# Side chains at the interface: a minibinder for an Hsp90 ATPase activator domain

The target is an Activator of Hsp90 ATPase N-terminal domain-containing protein from Pleosporineae.

Target sequence: MSLKASIDIAAPPAAVRAKFLDFAALPSYTRAFESIASPRPGTELAKGDSVTVKLANSPAFTGVIQQNTPALFSWTGSLPFIFTGTHQFRFEPSEKNPGGTLFVQEEAFSGALSPLMGENLVARGLGFREKTRAAWEGFNADLKGVCEREAAGTKA

Starting minibinder sequence: SSNEEAQKAMLEDIARTLKVARADLRRMIGEVRRGESDTYPESELLDNLAMVNDALREIDAAL

Co-folded model of the target and the binder:
């Protein structure tokens, strides 16, 4: 099972990535993350490093970094709701906005509870897939807002 | 409360919801078997019931 949400941001991929990886600033522009506790600056995290992620209205979990490149930041062990999987944050060039970013959140769910994120009758009745997508879309919009405001301020 | 307590509470909430779904599935299977419904094939309801039972078993083991 997988889930994906994306947004076009009128700011360069490097700027969007730098904003997201500035974990201390997260509460200043979004309510989606209460914190991401990191042993070093987000840009310096390497495969095997751990972060502690506290999402709004959820218990904290540990994310083990898998990749941290200009185009991709990913960890394993993500929630939103007790599912095991690899979560990706991608900073892709936007086809819609030249010089801008297509920001993508995507996760492949695994483990015994992963069917609750599927398309089956029970999963659709539970609504976990829709709730998770909405949460990612909310964060994506917050990141877009702060990145575009800062891009506009820098050019002014 | 500790993060472990919050994780257990989340699992308990999911288990509670799954038990409601299990009761609904059992009711719907009975209706299909008695010829009272054709909204969902019996095989789909049985597959979902098995999935719910597997999920409940895993949650119970984690608590």
């Amino acid at each position: 099972m997988s889930l994906k949400a994306s947004i076009d941001i009128a700011a360069p991929p490097a700027a969007v990535r730098a904003k997201f990886l500035d974990f201390a600033a997260l509460p200043s522009y979004t309510r989606a993350f209460e914190s991401i506790a990191s042993p070093r600056p987000g840009t310096e995290l390497a495969k095997g490093d751990s972060v502690t992620v506290k999402l709004a209205n959820s218990p904290a979990f540990t994310g083990v970094i898998q990749q941290n490149t200009p185009a991709l930041f990913s960890w394993t062990g993500s929630l939103p709701f007790i599912f095991t999987g690899t979560h990706q944050f991608r900073f892709e060039p936007s086809e819609k906005n030249p010089g801008g970013t297509l920001f993508v959140q995507e996760e492949a769910f695994s483990g015994a509870l992963s069917p609750l994120m599927g398309e089956n009758l029970v999963a659709r009745g539970l609504g976990f897939r829709e709730k998770t997508r909405a949460a990612w879309e909310g964060f994506n919009a917050d990141l877009k807002g702060v990145c575009e405001r800062e891009a506009a301020g820098t050019k002014a | 409360s500790s993060n472990e307590e919050a994780q257990k509470a989340m699992l308990e909430d999911i288990a509670r919801t799954l038990k409601v779904a299990r009761a609904d599935l059992r009711r719907m299977i009975g209706e299909v078997r008695r010829g009272e419904s054709d909204t969902y094939p019996e095989s789909e309801l049985l597959d979902n019931l098995a999935m719910v039972n597997d999920a409940l078993r895993e949650i119970d083991a984690a608590l």

Every structure and every change in binding described here is a computed prediction rather than a laboratory observation.

## Binder helix 2 and the target's 112–122 stretch

Problem 1. In the starting design, our first reference, binder E58 rests against A112 in a target loop. Is predicted binding weaker or stronger with the swap E58→A?

Solution. Stronger, and this variant becomes the reference. Alanine only grazes target I82 and A112, so the gain probably comes from removing a long, charged side chain from a nonpolar spot with little room.

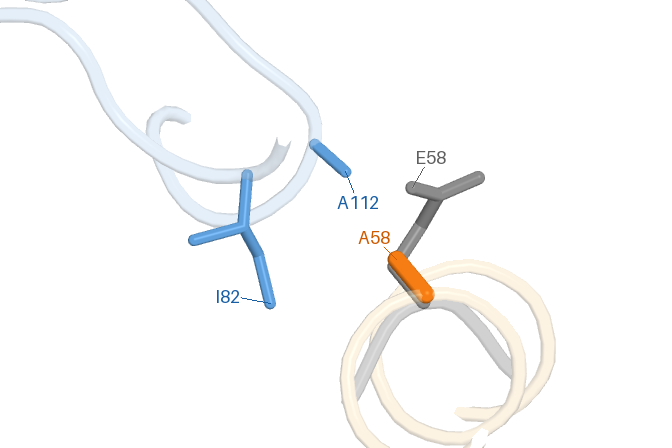
Binder E58→A beside target I82 and A112, with the old side chain gray, the new one orange and target residues blue. In every panel, a dashed line is a polar contact in that particular model; the discussion ignores those that don't recur across predictions.

Problem 2. Binder L45 makes glancing contact with target L121. Should we expect L45→V to raise, lower or preserve binding?

Solution. It preserves predicted binding, and the reference keeps L45. Valine has no lasting contact with the target, but leucine apparently contributes so little that shortening it hardly matters.

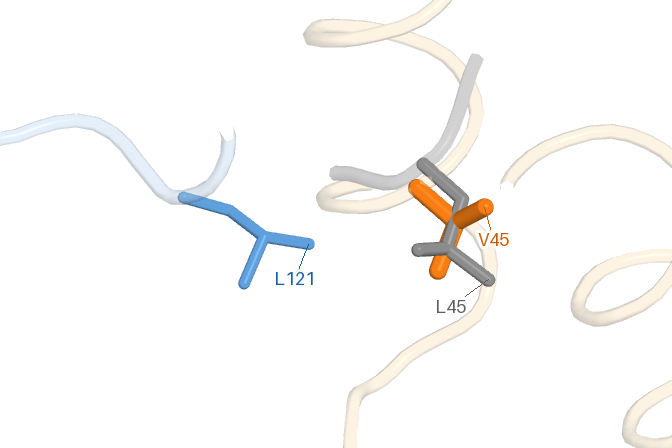
Binder L45→V near target L121.

Problem 3. Binder M51 lies against target P115 and V122. How would you classify the effect of M51→R on modelled affinity: enhancing, neutral or detrimental?

Solution. Strongly detrimental, so M51 stays. The binder can no longer be placed reliably on the target, which leaves no new contacts to inspect. A likely cause is the cost of burying a charge between proline and valine.

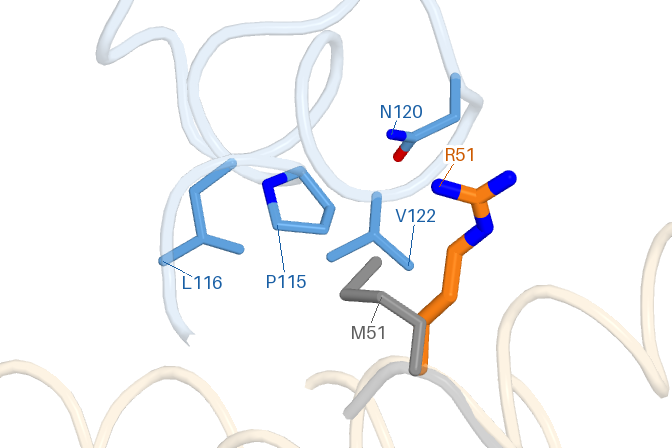
Binder M51→R with target P115, L116, N120 and V122.

## Binder helix 1 and the target's P59 loop

Problem 4. Binder Q7 touches target P59 and L79 and hydrogen-bonds to the backbone of target A60. Is Q7→E an upgrade over the reference for predicted binding?

Solution. No, it's a downgrade, and Q7 remains. Glutamate still meets target P59 and L79, but the hydrogen bond is gone. The two side chains have nearly the same shape, which points to the amide: glutamine can donate a hydrogen bond, whereas charged glutamate cannot.

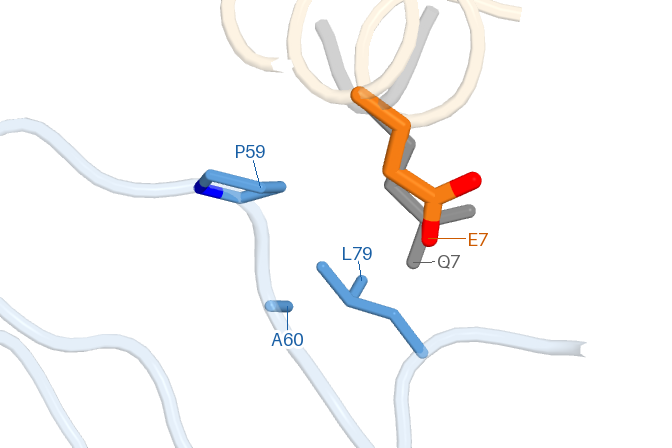
Binder Q7→E with target P59, A60 and L79.

Problem 5. Next door, binder A6 sits against target P59. Is A6→T likely to strengthen binding?

Solution. No, it is predicted to weaken it greatly, and we keep alanine. Threonine still touches target P59, but binder Q7 loses its hydrogen bond to target A60, and binder M10 and L18 lose their packing against target L79 and L116, respectively. The larger, branched side chain may push the whole helix out of position.

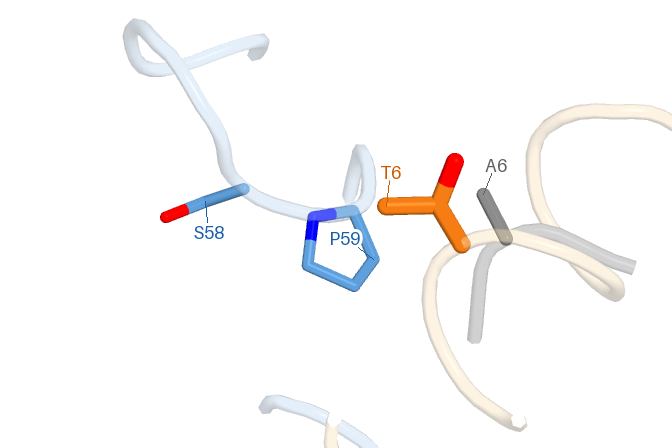
Binder A6→T beside target S58 and P59.

Problem 6. Return to binder Q7, with its contacts to target P59 and L79 and its hydrogen bond to target A60. Weaker or stronger: modelled binding with Q7→S?

Solution. Weaker, so the reference stands. Serine touches target P59 and P80 but gives up L79 and the bond to A60, while binder L18 loses its hold on target L116. Serine can donate a hydrogen bond but is probably too short here. Together with round 4, this suggests that both reach and a donor are needed.

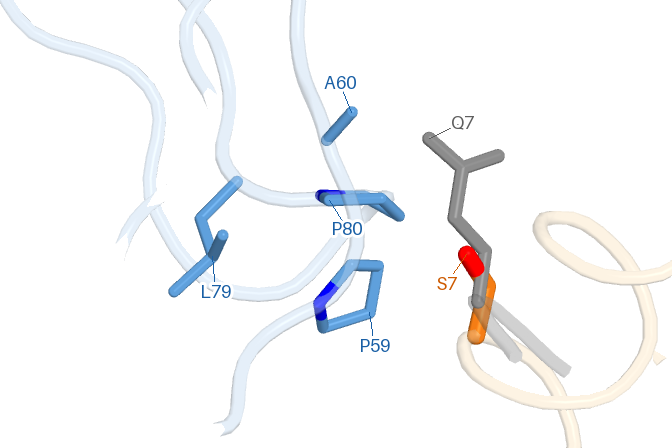
Binder Q7→S with target P59, A60, L79 and P80.

## Along the face of binder helix 2

Problem 7. Binder E44 just brushes target L121. Does E44→F raise, lower or preserve computed binding?

Solution. It lowers it sharply, and E44 stays. No dependable bound arrangement emerges, so contacts cannot explain the loss. A nearby target leucine is evidently no guarantee that an aromatic ring will help.

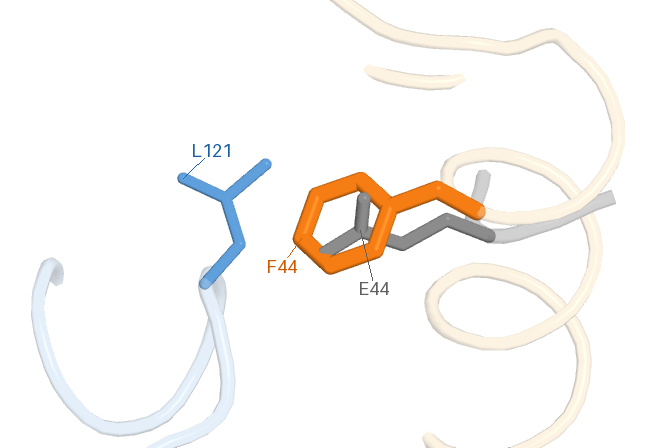
Binder E44→F near target L121.

Problem 8. Binder A58, carried forward from round 1, lightly touches target I82 and A112. Is A58→M enhancing, neutral or detrimental for predicted affinity?

Solution. Severely detrimental, so we retain alanine. The binder's position on the target becomes uncertain. Since charged glutamate and nonpolar methionine both trail alanine, size is the likeliest constraint.

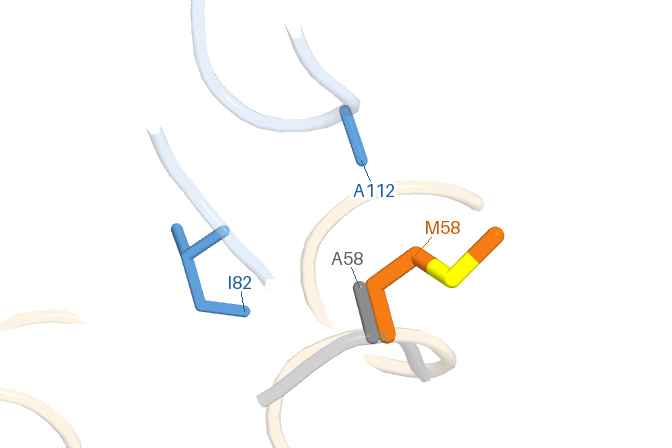
Binder A58→M beside target I82 and A112.

Problem 9. Binder N48 nestles against target L121 and V122 and hydrogen-bonds to their backbone. Does N48→L count as an upgrade in modelled binding?

Solution. No, it's a large downgrade, and N48 is kept. The prediction settles on no trustworthy complex. Leucine resembles asparagine in size and might suit those nonpolar neighbours, but its side chain cannot hydrogen-bond, so it probably removes an anchor.

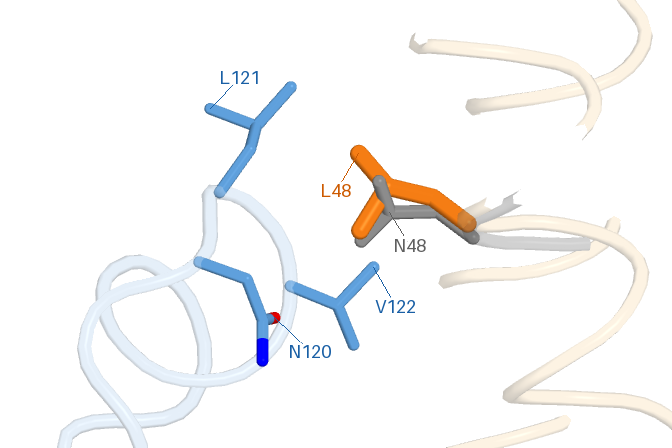
Binder N48→L with target N120, L121 and V122.

Problem 10. Binder A55 only just reaches target L113. Would you expect A55→I to strengthen binding?

Solution. Yes, binding is predicted to improve, and the reference now carries A55→I + E58→A. Isoleucine settles against target L113 and L116, and binder M51 gains contact with target N120. Binder L18 and I59 lose their packing against target L116 and L113, respectively. Isoleucine's particular shape seems to fit this nonpolar patch well enough to outweigh those losses.

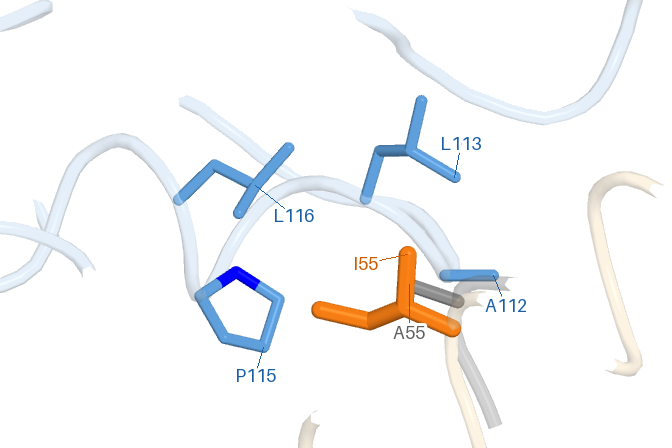
Binder A55→I with target A112, L113, P115 and L116.

## Side-chain packing across both binder helices

Problem 11. In helix 1, binder M10 lies across target P59 and L79. Is computed binding weaker or stronger with M10→F?

Solution. Neither, so the reference keeps methionine. Phenylalanine meets the same target residues, suggesting that a ring can supply this nonpolar surface about as well as a flexible chain.

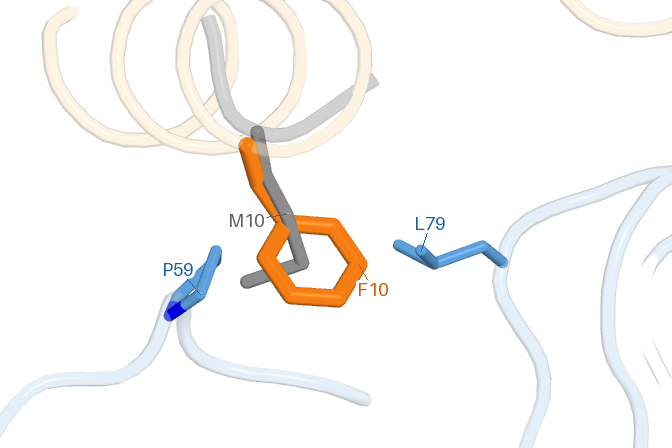
Binder M10→F beside target P59 and L79.

Problem 12. In helix 2, binder I55 contacts target L113 and L116. Will exchanging it for its isomer, I55→L, raise, lower or preserve predicted binding?

Solution. It lowers it greatly, and I55 stays. Leucine touches target L113, P115 and L116, and binder I59 regains target L113, yet binder Q7 loses its hydrogen bond to target A60. Moving the branch one carbon outward may tilt the binder, with a cost elsewhere in the interface.

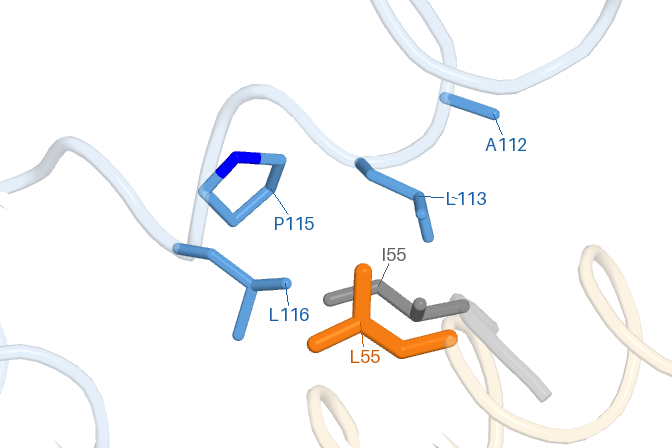
Binder I55→L with target A112, L113, P115 and L116.

Problem 13. Binder L18, in helix 1, now only skims target L116, V122 and L126. Would you class L18→F as enhancing, neutral or detrimental for computed affinity?

Solution. Detrimental by a wide margin, so L18 remains. The ring makes firmer contact with those same target residues, but binder I55 loses its packing against target L116. Phenylalanine plausibly crowds out a more valuable interaction.

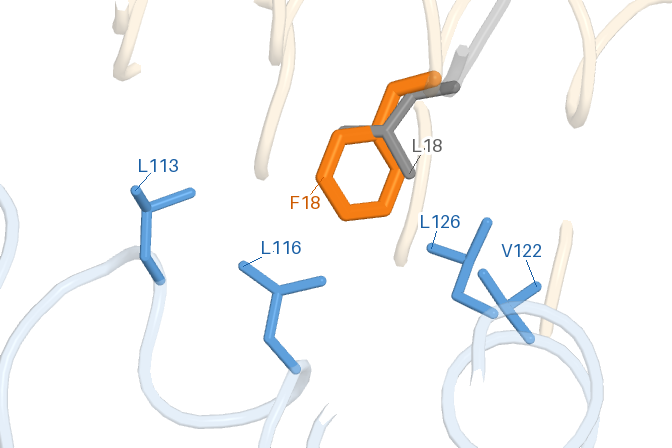
Binder L18→F among target L113, L116, V122 and L126.

Problem 14. Consider binder M10 again, resting on target P59 and L79. Is M10→R a predicted upgrade over the reference?

Solution. No, it's a steep downgrade, and we keep M10. Arginine retains only a faint contact with target P59, although binder I59 regains target L113. Read alongside round 11, this suggests that the position tolerates a change of shape provided the side chain stays nonpolar.

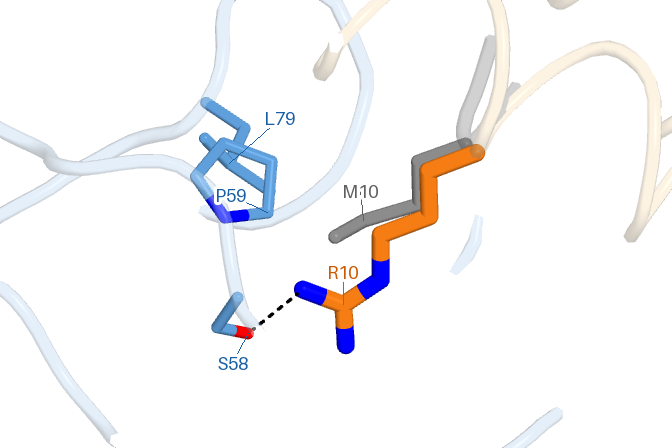
Binder M10→R with target S58, P59 and L79.

Problem 15. Binder T17, in helix 1, leans on target L126. Is T17→K likely to strengthen binding?

Solution. Yes, by the prediction, and K17 joins I55 and A58 in the reference. Lysine leans on the same target L126, so the contacts do not explain the gain. Its greater tendency to form helices, compared with threonine, is one possible contribution.

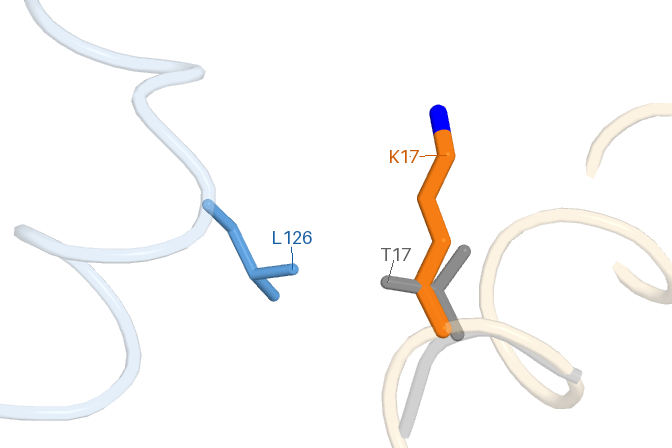
Binder T17→K beside target L126.

Problem 16. Binder M51, in helix 2, now contacts target P115, N120 and V122. Weaker or stronger: predicted binding with M51→L?

Solution. Much weaker, so methionine stays. Leucine keeps target P115 and N120 but loses V122. With arginine also disfavored, the site appears to need a side chain that is nonpolar as well as long and flexible.

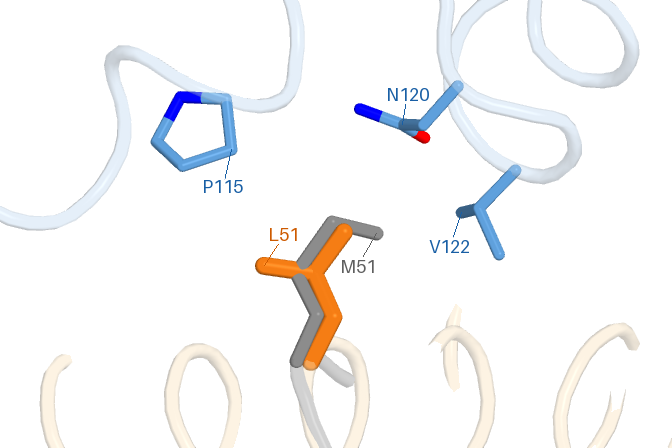
Binder M51→L with target P115, N120 and V122.

Problem 17. Binder I55 sits against target L113 and L116. Does I55→W raise, lower or preserve modelled binding?

Solution. It lowers it greatly, leaving the reference unchanged. Tryptophan spreads over target L113, P115, L116 and V122, while binder M51 loses target P115 and V122. The large ring seems to displace its neighbour, much as phenylalanine may in round 13.

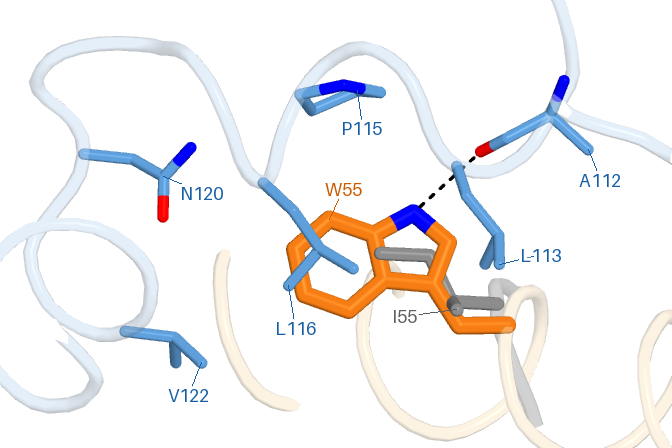
Binder I55→W with target A112, L113, P115, L116, N120 and V122.

## The whole interface

The best design overall carries T17→K + A55→I + E58→A and is predicted to bind far better than the start.

Final minibinder sequence: SSNEEAQKAMLEDIARKLKVARADLRRMIGEVRRGESDTYPESELLDNLAMVNDILRAIDAAL

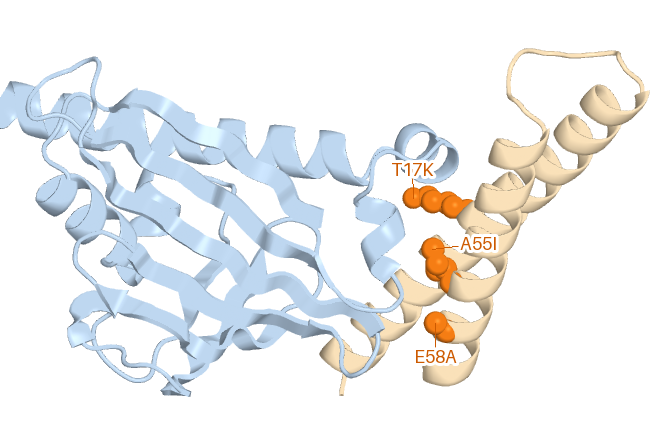
The final complex, with the target pale blue, the binder pale orange and the side chains that differ from the start as orange spheres.

What, then, does this target want from a binder? The predictions favor closely fitted nonpolar contacts, supported by amides that hydrogen-bond to the target's backbone. Binder Q7 bonds to target A60, and binder N48 to target L121 and V122. Every replacement tried for either fares worse.

On binder helix 1, the predictions favor a small alanine at 6 against target P59, methionine or phenylalanine at 10 against target P59 and L79, lysine over threonine at 17, and leucine over phenylalanine at 18. On helix 2, they favor methionine at 51 spanning target P115 and V122, isoleucine at 55 against target L113 and L116, and a small alanine at 58 by target I82. Binder position 45 accepts leucine or valine. Binder N3, I14, Y40 and V52 also contact the target, at A60, F128, L121 and V122, respectively, but their preferences are untested.

The predictions argue against arginine at binder positions 10 and 51, extra bulk at 6, 18 and 58, phenylalanine at 44 and tryptophan at 55. Even the seemingly conservative leucine is disfavored at 51 and 55. Above all, they warn against judging a swap by its own contacts, because a side chain can touch more of the target while other binder residues lose their grip.